Recognition of a Streptomyces DUF2267 protein by a helical minibinder

A methionine stood out on the helical, largely nonpolar site examined here, with valines to one side and a tryptophan to the other. The site belonged to a DUF2267 domain-containing protein from Streptomyces, and the binder was a 66-residue miniprotein. All structures and effects on binding were computed, so they are plausible estimates rather than measurements.

Target sequence: MPPELTPDQVMRAVAALEAAWASDDDALATLVQSGHGERSLAELVAQYGASRLQTVVLVATGIAHLDGAEQQEALTQWREGPVSLVTSVAMTMMSGWARAAGEDVQSTGDLARHALQAILSFTAIGDDPQGVRSLFAYLREDAVAHSS

Starting binder: SKVEQEVLIKLHRIFIAMFSGMHGEEARKSYAIFARVFDEHVVDLIDDPDVVEEHDFQFDEVEAKL

Modelled complex:
Amino acid sequence: MPPELTPDQVMRAVAALEAAWASDDDALATLVQSGHGERSLAELVAQYGASRLQTVVLVATGIAHLDGAEQQEALTQWREGPVSLVTSVAMTMMSGWARAAGEDVQSTGDLARHALQAILSFTAIGDDPQGVRSLFAYLREDAVAHSS
Amino acid sequence: SKVEQEVLIKLHRIFIAMFSGMHGEEARKSYAIFARVFDEHVVDLIDDPDVVEEHDFQFDEVEAKL
């Protein structure tokens, strides 16, 4: 299991989603350049996107709103159920895409766009640019809230 | 349940979109995983004949990509 993303890694992943949505290839090219020994942007996007997809799925199923023991029982059943398995397929696809992409700017941008679209499909945002911008603001606030 | 079926339909559409952007060995691996999970857990939960038709079409698409 890869290590949890740091707040900086989350912010880079969100920036990649935004650049891909805006078709900002110059921003993507800058973001793809990793420091020595760092994980690729594609890997960060895949891990972050998979995490967000799982969260929006849990919200959509109602599990995210359950309390205590009821939530834990629902999660146990969910893990054995078809929604969890199909979600895992999507997460595996993003991981495989990231490995194949390496540091390729266009392939990483395509992965980011698909990850964003997957998340958006569970929202009421659709194609609304203001809704998408609000999502990015929320994602950035969430990353900051988890930093000490 | 109805919520579960709606979520599975959305996830199926997400798979199709991502699969169309993949090539070669990654597409083959992803399709194999999807086909197993879809056949075992999703087909019986979906009342939409279009999903079943898309499943058959997906087999042809995989061969074209491979």

In the starting model, the binder's first helix laid L8, L11, F15 and M18 along the target from P82 and V86 to that methionine, M93, while V7, K10 and I14 met target F122. The second helix ran back alongside, from E26 at target G96 to L45 at target P82. Each mutant was made from the best design so far and compared with it.

1. With L8R, predicted binding weakened. L8, on the first helix, had rested against target P82, V83 and V86, whereas the arginine mutant could not be placed reliably. This nonpolar patch probably offered nothing to compensate for burying a charge.

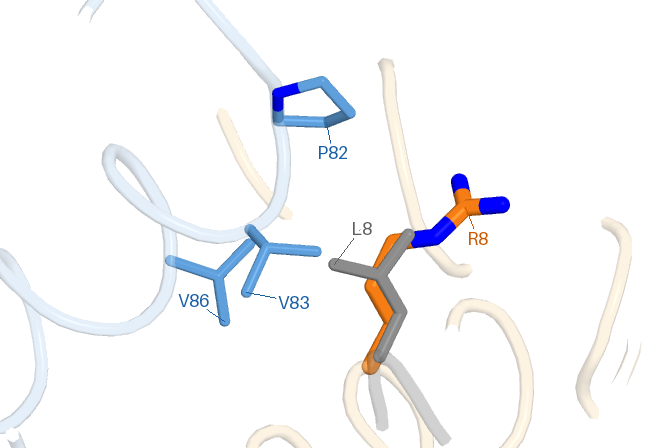
L8R beside target P82, V83 and V86, with the old side chain gray, the new one orange and target residues blue. Throughout, dashed lines are the polar contacts of just the one model drawn; some don't hold up in repeat predictions, and the text doesn't count them.

2. With L8M+H41Y in place, modelled binding stayed level. Methionine met target P82, V83 and V86 as leucine had. On the second helix, tyrosine kept the histidine's contact with target P82 but not with L85. The separate effects could not be told apart, and neither change was kept.

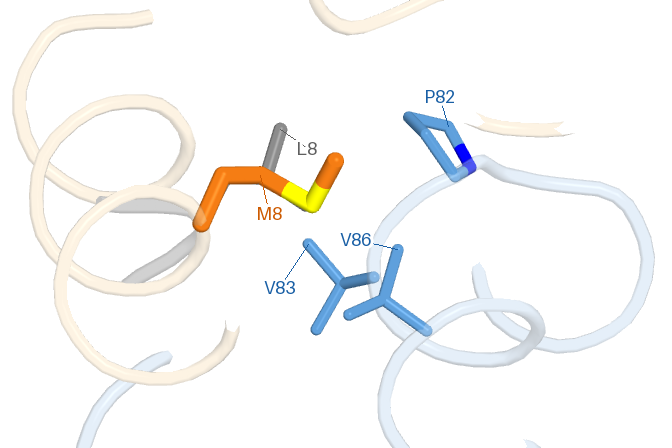
L8M with target P82, V83 and V86.

3. In predicted binding, L11I+S30Q was on par with the best design so far. Isoleucine held on to target V86 but exchanged F122 for T87, and glutamine, on the second helix, touched target M93 as serine had. Binder I14 also lost F122, while M18 gained target W97. Gains and losses may have balanced, and the pair was set aside.

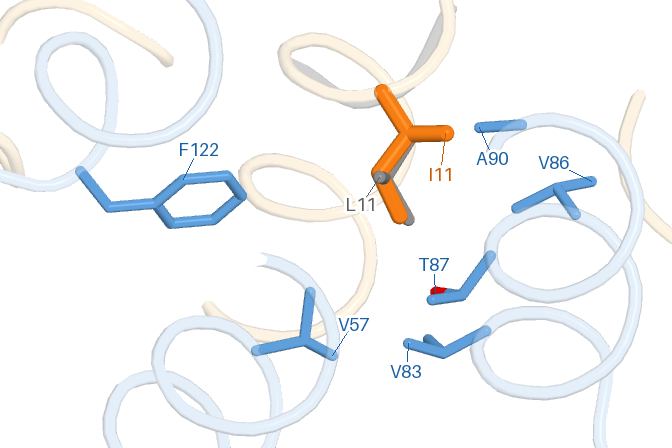
L11I among target V86, T87, F122 and their neighbours.

4. K10F left the design a weaker binder in the prediction. The first-helix lysine had lain against target F122 and formed a hydrogen bond to the backbone of S121. No dependable arrangement emerged for the mutant, so contacts could not explain the loss, though a rigid ring may have fitted poorly here.

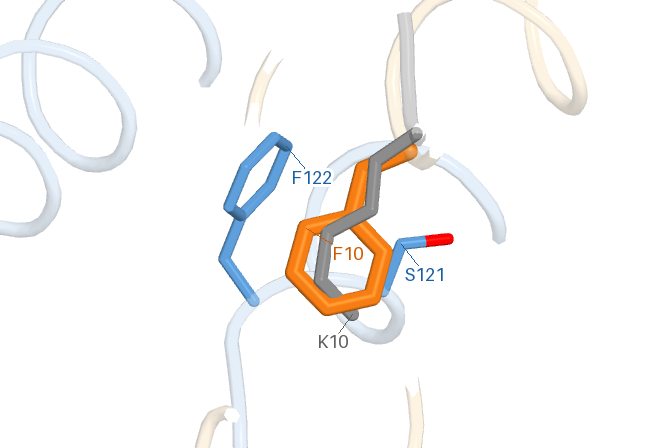
K10F next to target S121 and F122.

5. With L45E, computed binding held steady. The second-helix leucine had touched target P82, but glutamate found no lasting partner, and binder E26 also came away from target G96. The leucine's contact therefore seemed peripheral. The starting design remained the best so far.

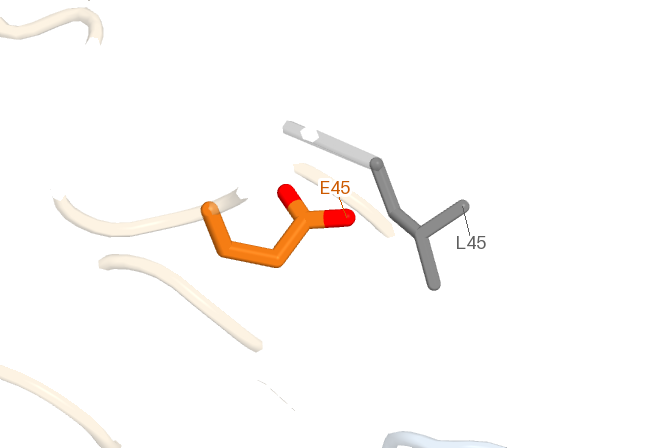
L45E, with the old binder laid onto the new pose and no target residue near enough to draw.

6. With F15L in place, predicted binding rose sharply. Phenylalanine, on the first helix, had met only target M93, whereas leucine reached V89 and A90 as well. Binder F19 also came onto M93, although E4 lost target V83 and H41 lost target P82. Alanine leaves a shallow hollow between larger neighbours on a helix, and leucine probably settled over A90 more easily than a broad ring could. F15L was carried forward.

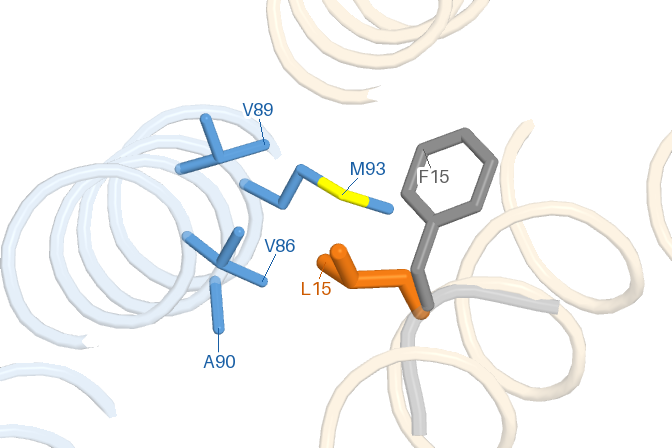
F15L with target V86, V89, A90 and M93.

7. In expected affinity, L11R made the binder far inferior to the best design so far. L11 had bridged target V86 and F122 in the middle of the interface, and with arginine the complex had no trustworthy geometry. Forcing a long, charged group between nonpolar side chains was the likely cost.

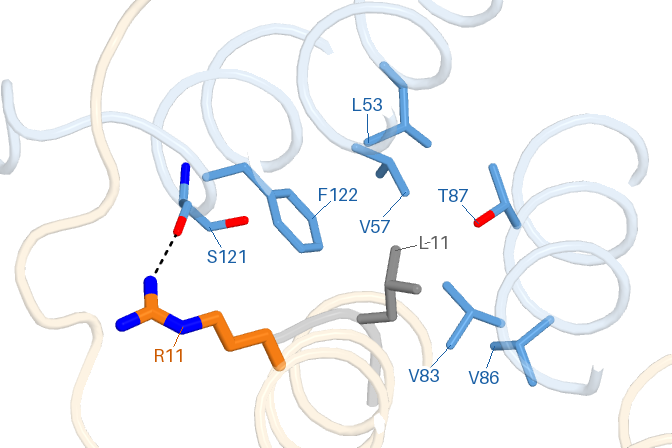
L11R among target V57, V86, F122 and nearby residues.

8. S30F left a binder predicted to be weaker. Serine had touched only target M93, while phenylalanine spread across T92, M93 and G96, and binder E26 lost its own contact with G96. The ring may have crowded the second helix where it approached the target, so that wider contact did not mean a better fit.

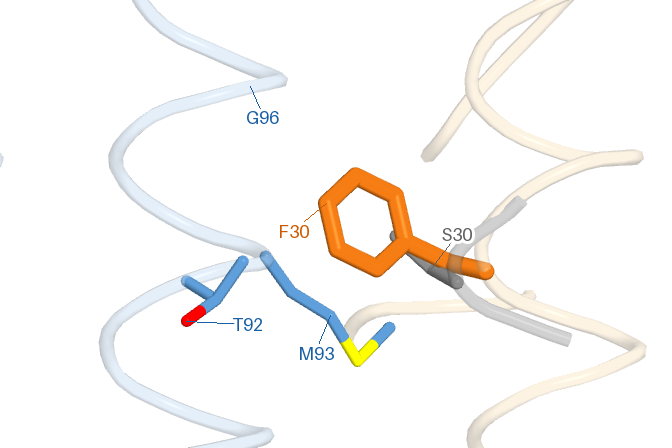
S30F against target T92, M93 and G96.

9. With G21D, modelled binding was essentially unchanged. Glycine, at the end of the first helix, had only grazed target W97. Aspartate lay against W97 and H114 and formed a hydrogen bond to the histidine. However, the backbone of binder A17 lost its bond to H114, and I33 and V37 lost target V89 and V86, respectively. One hydrogen bond had apparently replaced another, and glycine was retained.

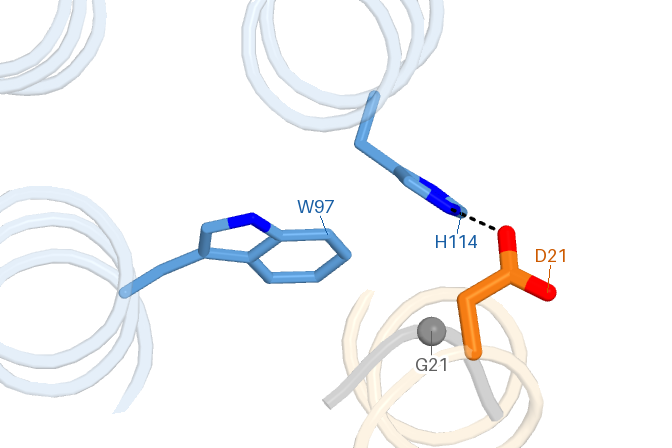
G21D beside target W97 and H114.

10. With L15Y in place, predicted binding fell steeply. Tyrosine kept target V89 and M93 but lost A90, and the binder shifted. It picked up contacts around target V83, L85 and V86, while binder A17, F19 and M22 parted from target H114, M93 and W97, respectively. Both aromatic residues at position 15 had missed A90, which suggested a space better shaped for leucine.

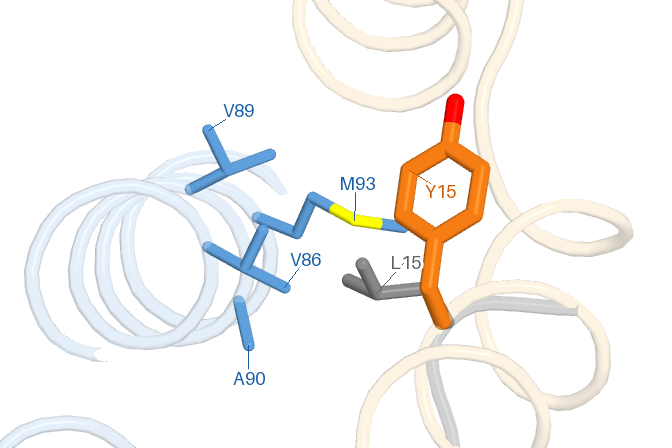
L15Y with target V86, V89, A90 and M93.

11. In computed binding, F19L made the binder superior to the best design so far. Leucine, late in the first helix, touched target M93 just as phenylalanine had. The differences lay on the second helix, where F34 now reached M93 and V37 lost target V86. The smaller side chain may have let both helices close around the methionine. F19L was carried forward with F15L.

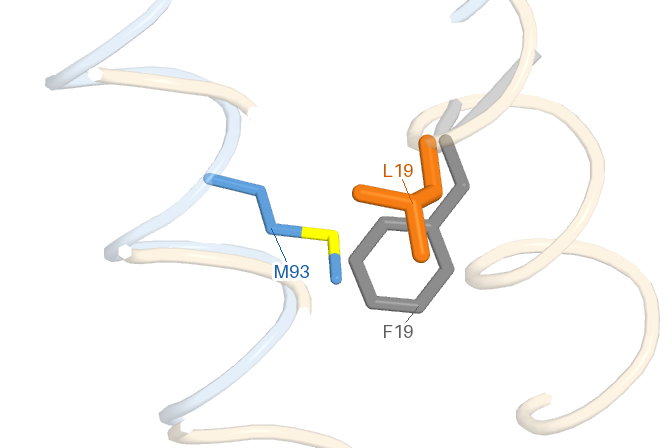
F19L against target M93.

12. G21D, now alongside L19, left the design an equally good binder in the prediction. Aspartate again turned a glancing contact with target W97 into a fuller one and bonded to target H114, and again binder A17 lost its bond to that histidine. The exchange seemed to bring no net benefit and was not kept.

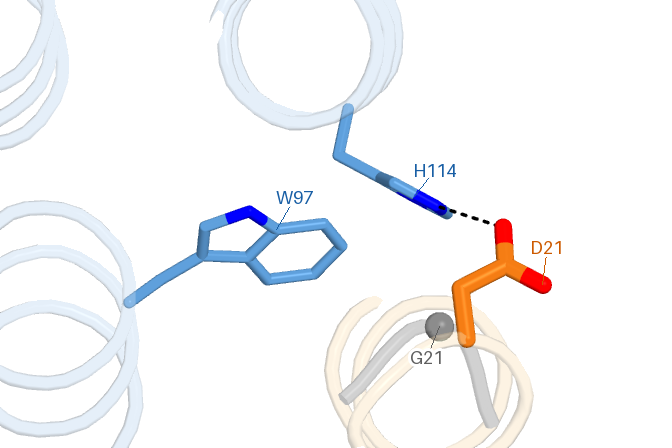
G21D with target W97 and H114.

13. With S30R, predicted binding weakened greatly. The serine's contact with target M93 vanished, and arginine brought its positive charge close to target R99. Binder E26 lost both its salt bridge to R99 and its contact with G96. Repulsion and the broken ion pair probably outweighed the new contacts made by binder E4 and F38 with target V83 and V86.

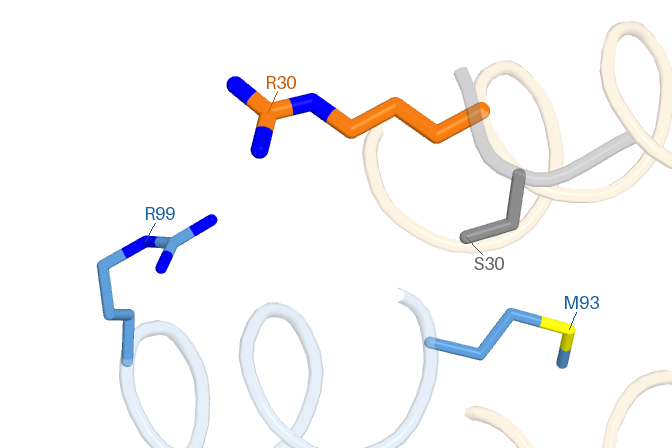
S30R near target M93 and R99.

14. With S30L in place, modelled binding dropped sharply. Leucine added target T92 to the serine's contact with M93, but binder F34 lost M93, E26 lost target G96, and M18 traded target M94 for A90. Even without a charge, a bulky nonpolar group here appeared to disturb the surrounding packing. Size alone was not the explanation, since flexible, polar glutamine had been tolerated alongside L11I.

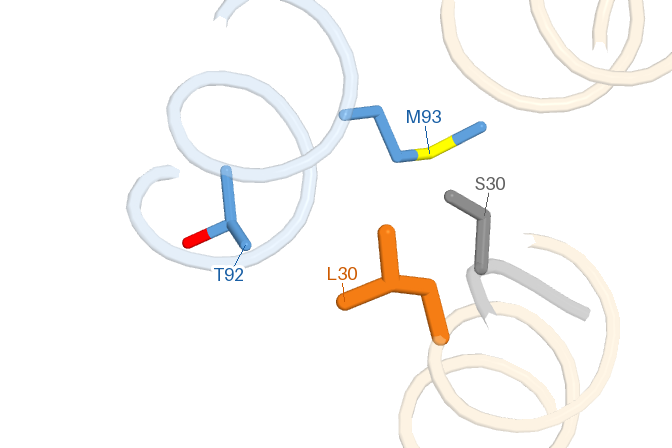
S30L against target T92 and M93.

15. In expected binding, K10S put the binder level with the best design so far. Serine still touched target F122 but lacked the lysine's hydrogen bond to the backbone of S121, which binder I14 now contacted. Neither that bond nor the positive charge seemed essential. The change was not adopted.

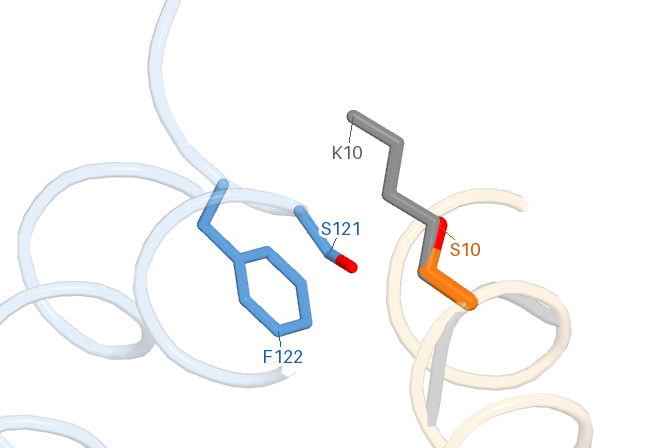
K10S next to target S121 and F122.

16. E4W+E26L left the design a far weaker binder by prediction. Early in the first helix, E4 had only brushed target P82 and V83. Tryptophan lay against target T61, I63, W78 and V83 and bonded to the backbone of T61. Leucine at position 26 touched target G96 and W97 but could not replace the salt bridge to R99, and binder V7, F34 and V37 lost target V83, M93 and V89, respectively. Either the missing ion pair or displacement by the tryptophan could have been responsible, as neither change was tried alone.

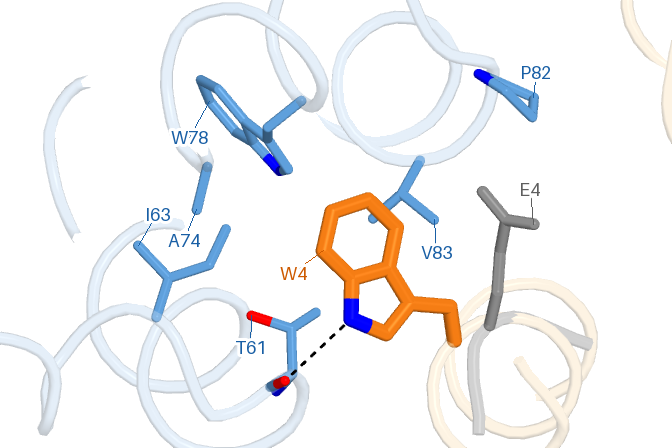
E4W among target T61, I63, W78, V83 and their neighbours.

17. With I33Q, computed binding held steady. Glutamine met target V89 from the second helix as isoleucine had. Binder F34 and V37 gained target V89 and V86, while V3 and V7 lost target T61 and A60. Position 33 was perhaps exposed enough for an amide to remain in water. Isoleucine was retained.

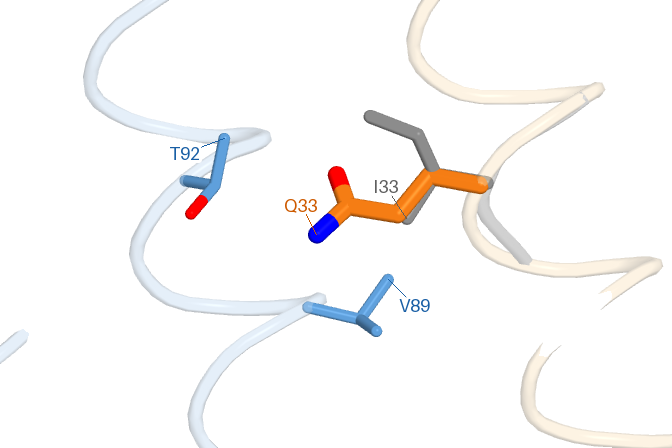
I33Q beside target V89 and T92.

18. With L8M in place, this time alone, predicted binding fell. Methionine kept the leucine's contacts with target P82, V83 and V86, but binder E4 replaced V7 against V83, and F34 lost target M93. The longer, more flexible chain may have seated the helix less well. The level result in mutant 2 had involved both H41Y and an earlier design, either of which could account for the difference.

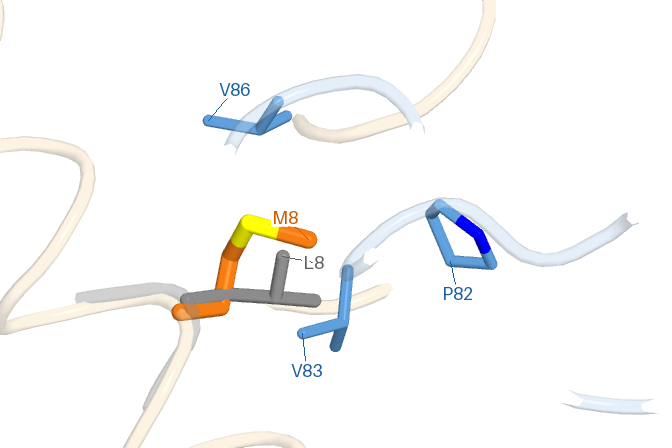
L8M against target P82, V83 and V86.

19. In predicted binding, K10I+F38W made the binder far superior to the best design so far. Isoleucine gave up the lysine's hydrogen bond and lay against target S121 and F122. On the second helix, F38 had lacked a consistent partner, whereas the larger tryptophan reached target V86. Binder I14 also gained S121, and F34 gained target V89. Broader nonpolar packing on both helices was a plausible cause, although the credit could not be divided between the changes. Both were kept.

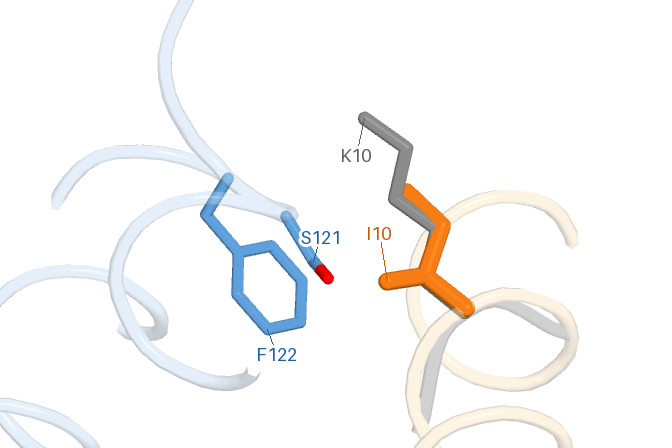
K10I next to target S121 and F122.

The best design overall carried K10I+F15L+F19L+F38W. It was predicted to bind far better than the start, and its interface was modelled with confidence.

Final binder: SKVEQEVLIILHRILIAMLSGMHGEEARKSYAIFARVWDEHVVDLIDDPDVVEEHDFQFDEVEAKL

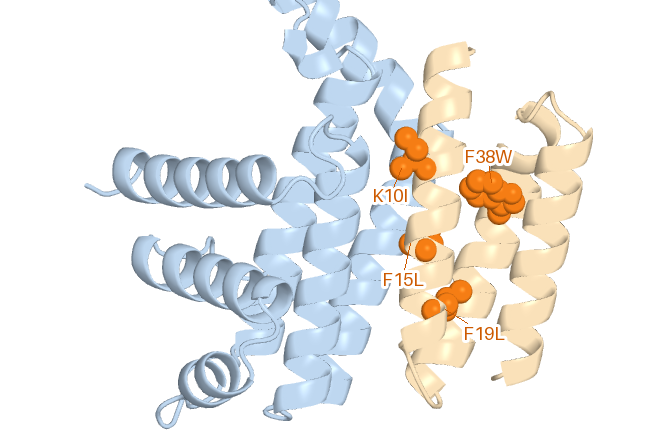
The whole final complex, with the target pale blue, the binder pale orange and the side chains that differ from the start as orange spheres.

For this target, the predictions favored a continuous aliphatic face on the binder's first helix: L8 on target P82, V83 and V86, L11 between V86 and F122, L15 over V89, A90 and M93, and L19 beside M93. Leucine outperformed the aromatic residues tried at positions 15 and 19. Flanking that face, binder I10 at target S121 and F122 and binder W38 at target V86 were favored as a pair. Near target M93, G96 and R99, the preferred arrangement kept a small serine at binder position 30 and a glutamate at 26 that paired with the arginine.

The predictions argued against arginine at binder positions 8, 11 and 30, aromatic rings at 10 and 15, bulky nonpolar groups at 30, and the combination E4W+E26L, with more mixed evidence against methionine at 8. Positions 21, 33 and 45 accepted polar side chains without gain. Throughout, a side chain's added contacts seemed to count for little when its neighbours lost theirs.